Client: The only aromatic residue at this site is a tyrosine at the very end of the target, a methyl-accepting chemotaxis protein from Eisenbergiella.

The target sequence is: MDVRDESSLLKEMASGNFNVHSNFESSYVGELKQLLLSMHEINVRMSGTLLQIRQASAEVASGSEQVASGAQSLARGAPEQAVSVEEVSSTISGISVRVEKNARNAKQADVEAQNRRSY

The starting binder is: SDEIEELKKAMESFLKKSKKAKKIVKELIEDVDDDDDDDDEEFEEILDDHYDDSEEIIDDAEKVIKILS

This is the structural model for those sequences.
């Protein structure tokens, strides 16, 4: 796509189209294009990292469910170890609550980042 | 007992996942901190809260593993 002025170039790059060319003979325009390409790469990397956070948080939540199930099995299968089992169960319950909060925060971070880009 | 060993294995897997999540969040926080734009304040607070909770989750997971060891 050939772009004839700075406003059109910026509009195309802001919409996510970086396959544009400019007939402006100026190092100023070249520097602007390089800045916008760098900003686009940062945005792509941030989106990828947010996705990784959501996926990792979901894996932690799934692991928390397995840990909670294991704590219940321990309580049923080894009641004579009451001191250690009570402390383990209490700590795992606290983990579960915090993991749920982290899963919500991971989703909210993604929402906030998308709102930021929409502007 | 078998229940203790099974729970310990689950806790160790959970700890690995929790440390991975914490590392990913920290890398994003460091990227955002290079941008002093004030309109990022809510986004940064959410990330900081996630990171702080991840540290507590990891500490508690390590505590459980120590008890089961």
């Amino acid at each position: 796509m050939d772009v004839r002025d700075e406003s059109s170039l910026l509009k195309e790059m802001a919409s996510g189209n970086f396959n544009v060319h400019s007939n402006f003979e100026s190092s100023y325009v070249g520097e602007l294009k390089q800045l916008l390409l760098s900003m686009h790469e940062i945005n792509v990397r941030m989106s990828g990292t947010l996705l990784q956070i959501r996926q990792a948080s979901a894996e932690v939540a799934s692991g928390s469910e397995q840990v909670a199930s294991g704590a219940q099995s321990l309580a049923r299968g080894a009641p004579e170890q009451a001191v250690s089992v009570e402390e383990v169960s209490s700590t795992i319950s606290g983990i579960s609550v915090r993991v749920e909060k982290n899963a919500r925060n991971a989703k909210q971070a993604d929402v906030e980042a998308q709102n930021r880009r929409s502007y | 007992s078998d229940e203790i060993e099974e729970l310990k294995k689950a806790m160790e897997s959970f700890l690995k996942k929790s440390k991975k999540a914490k590392k990913i969040v920290k890398e994003l926080i460091e990227d955002v901190d290079d941008d002093d734009d004030d309109d990022d304040e809510e986004f940064e607070e959410i990330l900081d809260d996630h990171y702080d909770d991840s540290e507590e989750i990891i500490d508690d997971a390590e505590k459980v593993i120590k008890i089961l060891s």

Consultant: The rest of the site is helical, and the binder lays two helices along it. Every structure and binding effect I describe is computed, not measured. Each trial is compared with the parent sequence, the best design so far.

Client: What do K17S and H50L do to the binder?

Consultant: Predicted affinity is lower. Ser17 still touches the target's Glu59, but leucine cannot keep His50's hydrogen bonds to target Ser57 and Asn102. Binder Ser54 also loses its bond to Asn102, so this patch may prefer a polar partner.

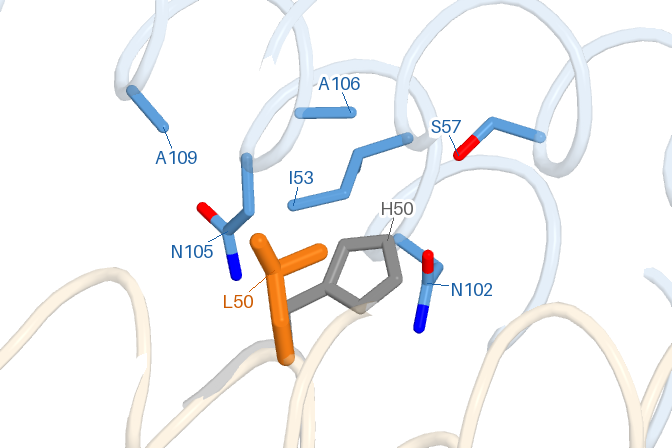
H50L near target Ser57 and Asn102, with the old side chain gray, the new one orange and target residues blue. The close-ups each come from a single predicted structure, whose polar contacts are dashed; only those that persist from model to model count as bonds in the text.

Client: And F14I with E42K?

Consultant: The modelled interaction gets much weaker. Phe14 spans the target's Val60, Gly63, Ser64, Val67, Ile95 and Val99; the smaller isoleucine misses Val60, Ile95 and Val99. That probably outweighs Lys42's new salt bridge to target Glu112.

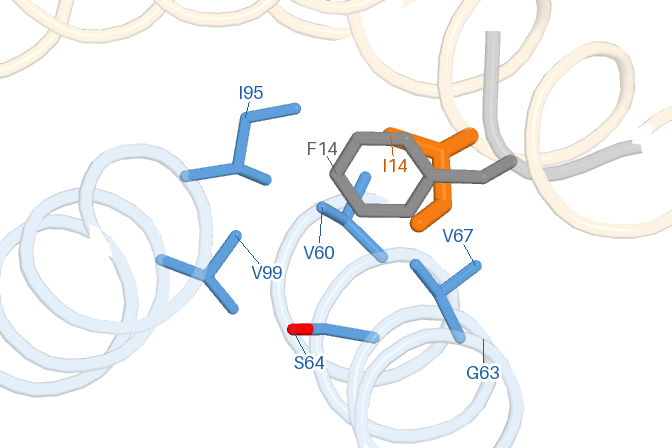
F14I among target Val60, Gly63, Val67, Ile95 and Val99.

Client: Suppose F14I comes with E3Q instead?

Consultant: It scores far below the parent sequence. Gln3 only grazes target Ser73 and Leu74, and Ile14 gives up the same contacts as before. The shared swap points to the missing ring, which can lie flat over a glycine and reach both target helices.

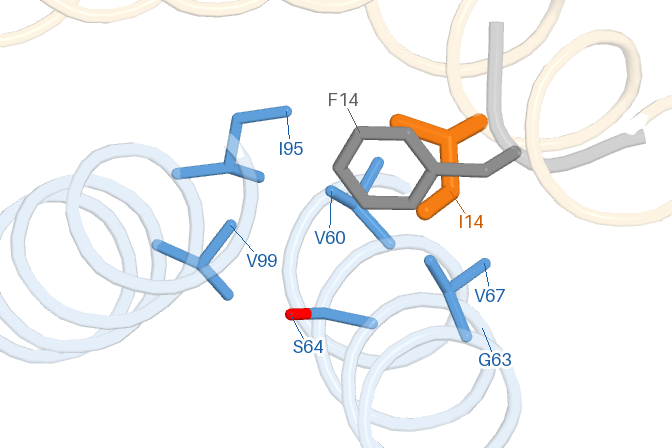
F14I facing target Gly63, Ser64, Ile95 and Val99.

Client: What about D60E and V64M?

Consultant: The predicted effect is strongly negative. Glu60 loses target Thr91, while Met64 trades target Ile92 for Val88. Binder Leu7 and Met11 leave Ile92 too, suggesting a disturbed hydrophobic cluster.

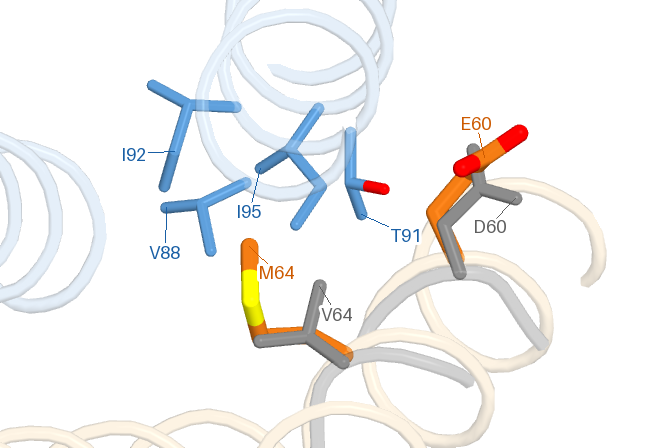
V64M and D60E beside target Val88, Thr91, Ile92 and Ile95.

Client: How do D35N and V64L fare?

Consultant: They are predicted to be highly deleterious. Binder position 35 has no lasting target contact either way. Leu64 keeps target Ile92 but exchanges Thr91 for Val88, and binder Met11 again loses Ile92. The space seems sized for valine.

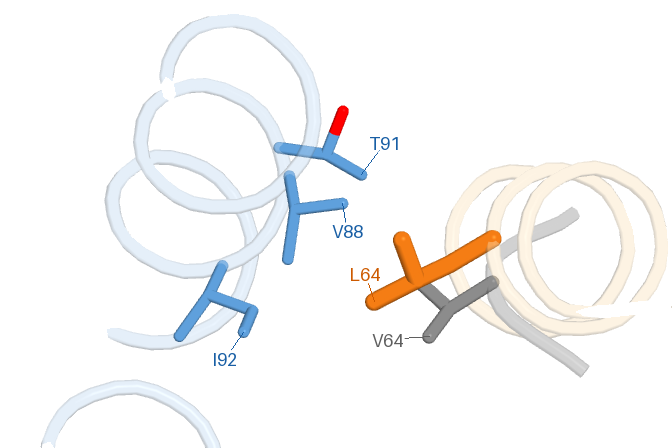
V64L with target Val88, Thr91 and Ile92.

Client: What happens with F14Y and K17R?

Consultant: Predicted affinity is much lower. Tyr14 keeps phenylalanine's partners and Arg17 adds a hydrogen bond to the target's Glu59 backbone, so neither contact pattern explains it. Binder Leu7 and Val64 do lose target Ile92; perhaps the added hydroxyl fits poorly in hydrophobic surroundings.

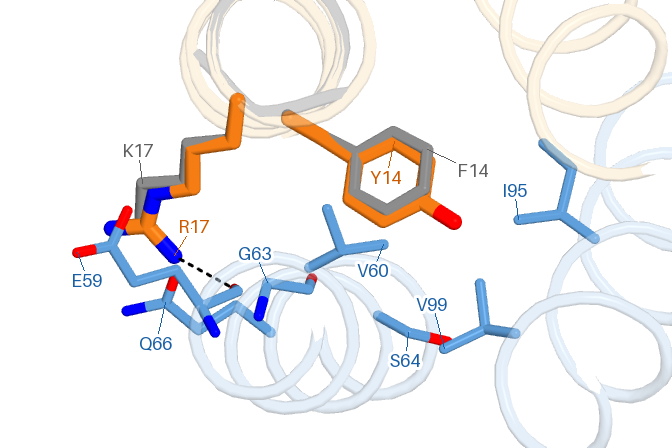
F14Y and K17R near target Glu59, Val60, Gly63 and Ile95.

Client: And M11R plus I67V?

Consultant: The pair scores far below the parent sequence. No reliable placement emerges, so the new contacts are unknown. Met11 lies against target Val67 and Ile92, where burying a charge could be costly, and valine shortens the side chain facing target Glu87 and Val88.

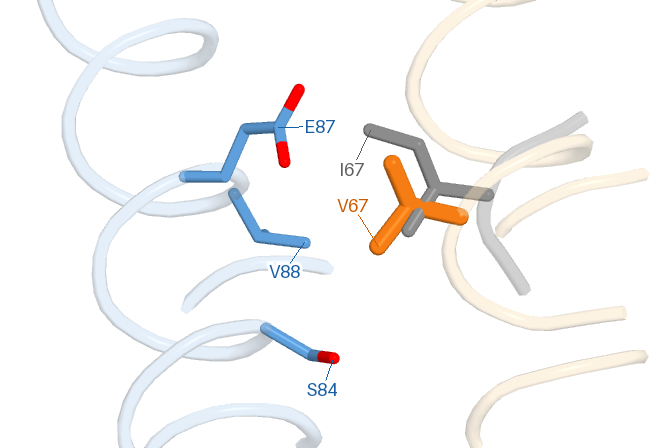
I67V by target Ser84, Glu87 and Val88.

Client: What follows from D53S and S54G?

Consultant: They are predicted to be neutral. Asp53's salt bridges to target Arg98 and Lys101 go, as does Ser54's hydrogen bond to target Asn102. However, Ser53 bonds to Asn102, and binder Glu56 and Asp60 pair with Arg98, plausibly compensating.

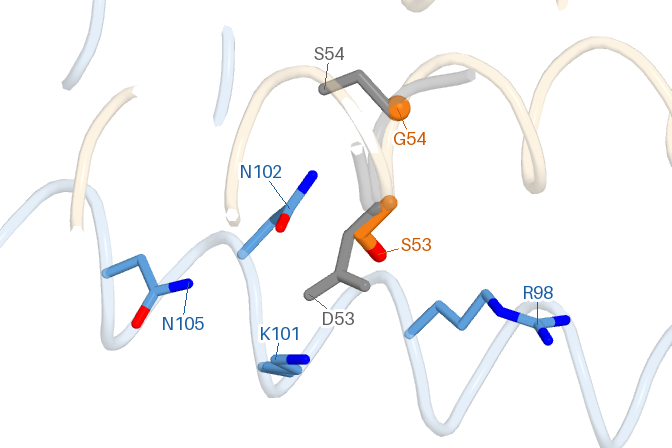
D53S and S54G near target Arg98, Lys101 and Asn102.

Client: How about D40I with E56Q?

Consultant: Predicted affinity is essentially unchanged. Ile40 forfeits the salt bridge to target Arg116, and Gln56 rests against target Arg98 as glutamate does. Neither charge looks essential.

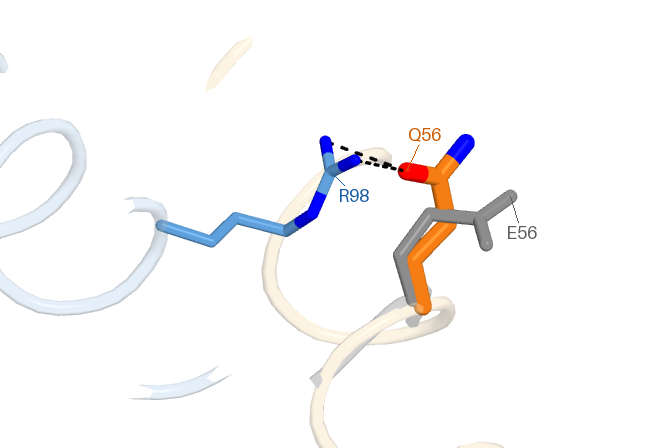
E56Q beside target Arg98.

Client: What do L7W and I57Y bring?

Consultant: The modelled interaction gets far weaker. Trp7 adds target Ala71 and Val88, Tyr57 adds target Val60, Ile95 and Asn102, and both form hydrogen bonds. Yet binder Lys63 loses its salt bridge to target Glu87, and binder Glu3 leaves target Leu74. The rings may wedge the surfaces apart.

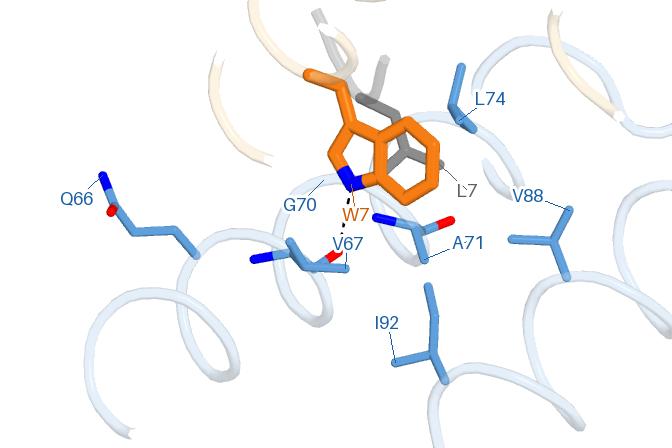
L7W among target Val67, Gly70, Ala71, Val88 and Ile92.

Client: And I4V together with D60I?

Consultant: The predicted effect is sharply negative. In the parent sequence, Ile4 touches target Leu74 and Asp60 meets target Thr91 and Ile95. The variant's pose is too uncertain to supply an explanation.

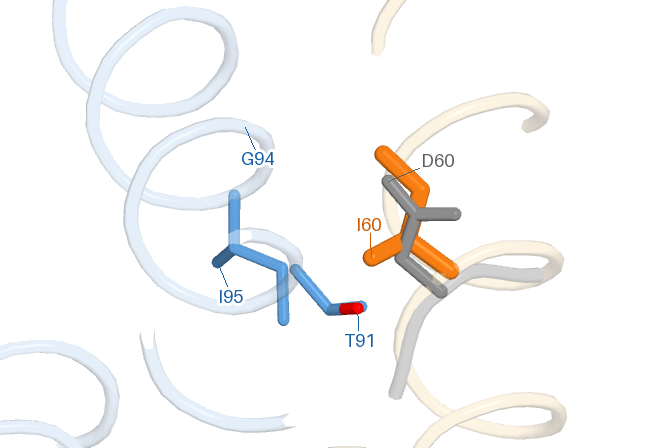
D60I near target Thr91, Gly94 and Ile95.

Client: Where do I24D and E56M land?

Consultant: They score below the parent sequence. Met56 stays against target Arg98, but Asp24 hardly reaches target Gln52 and Ile53, which isoleucine covers. A short, charged side chain probably suits that partly hydrophobic surface poorly.

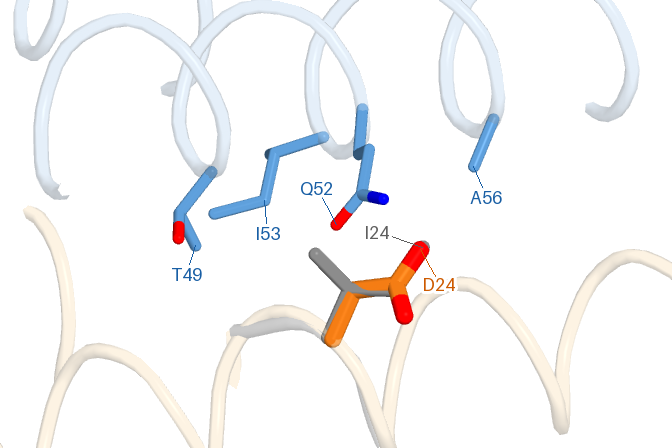
I24D facing target Thr49, Gln52, Ile53 and Ala56.

Client: What about I24L with E42K?

Consultant: Predicted affinity is higher. Leu24 preserves the contact with target Gln52 and Ile53, while Lys42 replaces a like-charge encounter with target Glu112 by a salt bridge. The charge reversal is an appealing explanation, though it is not isolated. Both swaps enter the parent sequence.

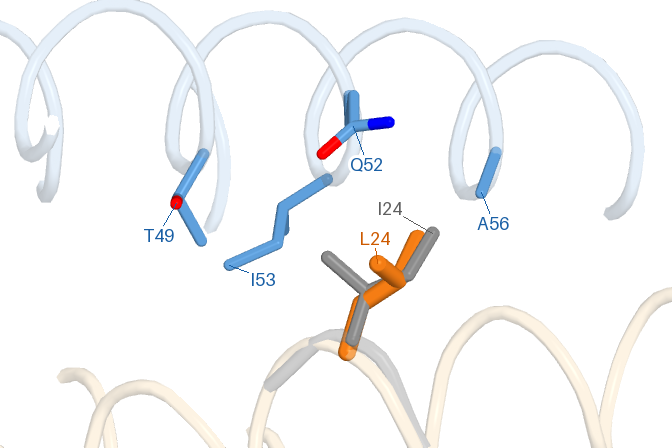
I24L alongside target Gln52 and Ile53.

Client: How do D40G and F43K compare?

Consultant: They are predicted to be deleterious. Neither new residue holds on to the target. Asp40's salt bridge disappears, along with Phe43's contacts to target Met46, Leu50, Ala109, Glu112, Ala113 and Arg116. Since losing that bridge is tolerated earlier, the ring is the likelier loss.

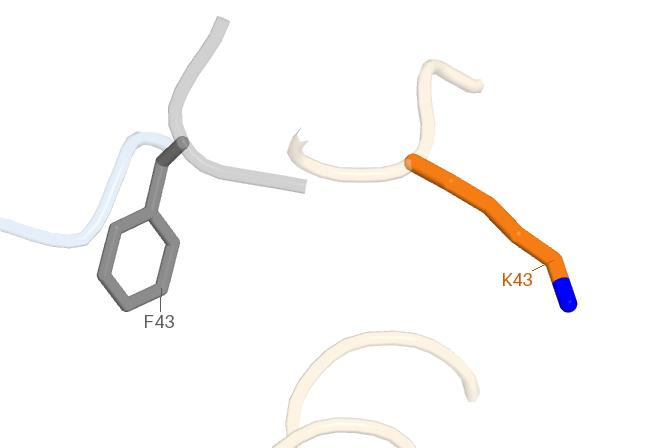
F43K, with the old binder overlaid on the new pose and no target residue near enough to draw.

Client: And A21L with D53N?

Consultant: The modelled interaction gets stronger. Alanine touches only target Ala56, whereas Leu21 also reaches target Ile53 and Val60, apparently filling spare hydrophobic space. Asn53 exchanges salt bridges for hydrogen bonds to target Arg98 and Asn102. Either may contribute, and both join the parent sequence.

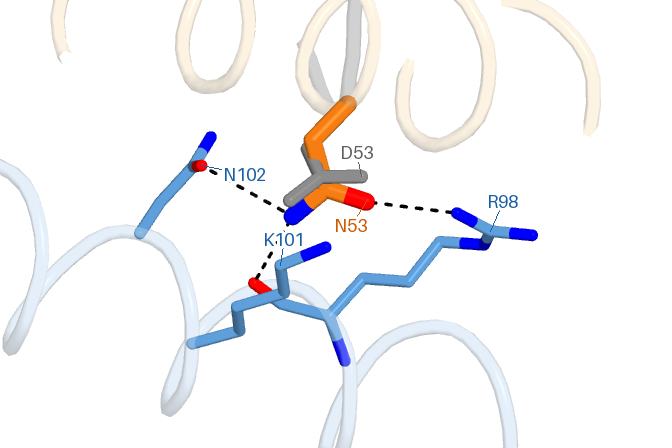
D53N with target Arg98, Lys101 and Asn102.

Client: What comes of D49Q and H50Q?

Consultant: The pair scores level with the parent sequence. Gln49 loses the salt bridge to target Lys101 but keeps a hydrogen bond to target Asn105. Gln50 retains histidine's contacts with target Asn102 and Asn105, consistent with a polar preference here.

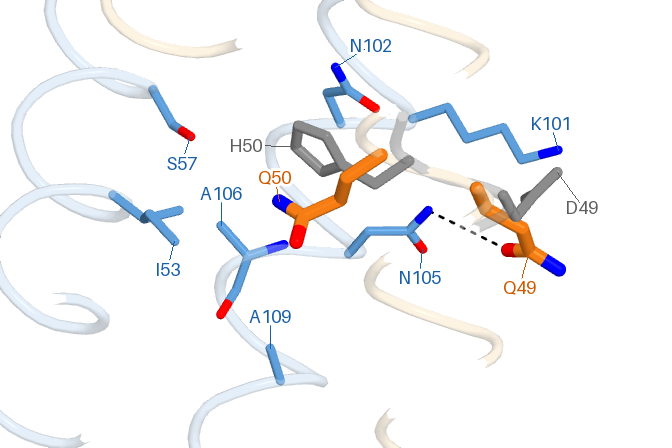
H50Q and D49Q near target Lys101, Asn102 and Asn105.

Client: What do E3R and I4E change?

Consultant: The predicted effect is negligible. Both still touch target Leu74, and Arg3 adds a hydrogen bond to the target's Ser73 backbone. This tip of the binder seems to accept varied chemistry.

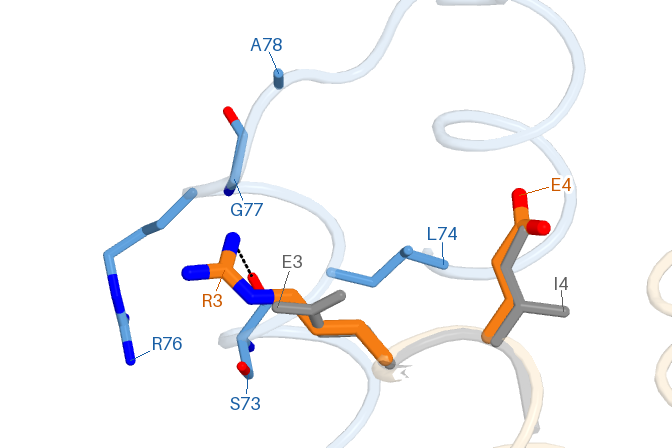
E3R and I4E by target Ser73 and Leu74.

Client: And D40W with N53E?

Consultant: They are predicted to be neutral. Trp40 swaps a salt bridge for packing against target Met46, Ala113 and Arg116. Glu53 replaces asparagine's hydrogen bonds with salt bridges to target Arg98 and Lys101. Both positions look adaptable, although a gain could mask a loss.

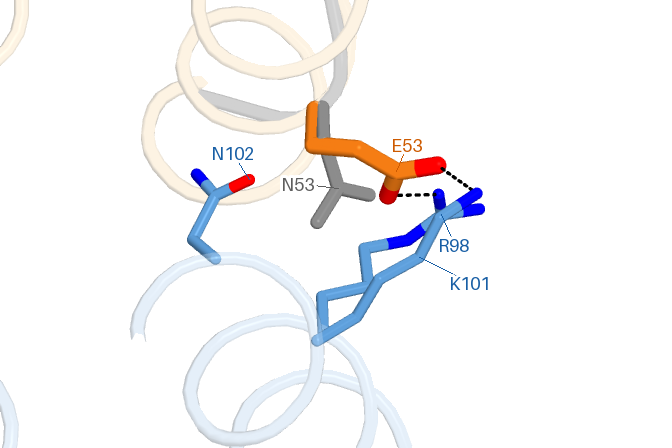
N53E beside target Arg98, Lys101 and Asn102.

Client: How do S18H and L21T turn out?

Consultant: Predicted affinity is far lower. His18 contacts target Val60 more fully than serine does, but Thr21 loses target Ile53 and Val60, keeping only Ala56. Lost hydrophobic coverage may be responsible, or histidine may crowd the interface.

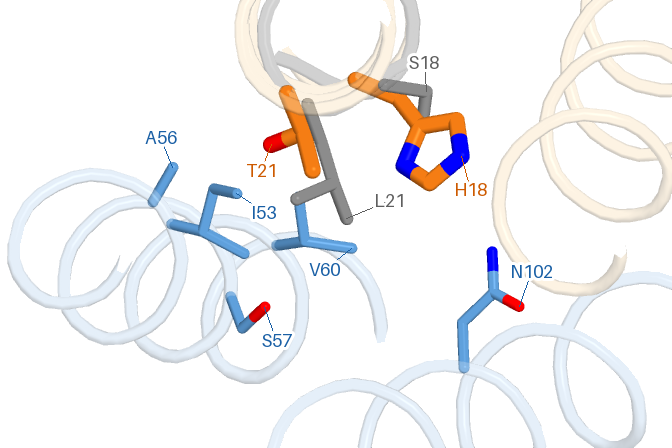
L21T and S18H near target Ile53, Ala56 and Val60.

Client: Which design is best overall?

Consultant: The one carrying A21L, I24L, E42K and D53N. It scores above the start, with a confidently predicted interface.

Its sequence is: SDEIEELKKAMESFLKKSKKLKKLVKELIEDVDDDDDDDDEKFEEILDDHYDNSEEIIDDAEKVIKILS

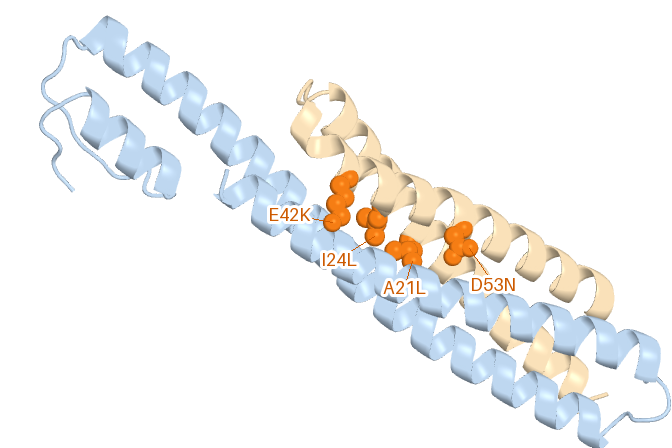
The final complex, with the target pale blue, the binder pale orange and side chains changed from the start as orange spheres.

Client: So what does this target want from a binder?

Consultant: The predictions favor a closely fitted hydrophobic core: binder Phe14 over target Gly63 and its neighbors, Leu7, Met11 and Val64 around target Ile92, Leu21 and Leu24 against target Ile53, and Phe43 over target Ala109 and Ala113. They also favor binder Lys42 opposite target Glu112, and polar side chains at binder positions 50 and 53 near target Asn102. Binder positions 3, 4, 40 and 56 appear more forgiving.

With the caution that every swap comes paired, the predictions argue against shrinking or hydroxylating Phe14, enlarging Val64, putting bulky rings at both 7 and 57, or placing charges at 11, 24 or 43.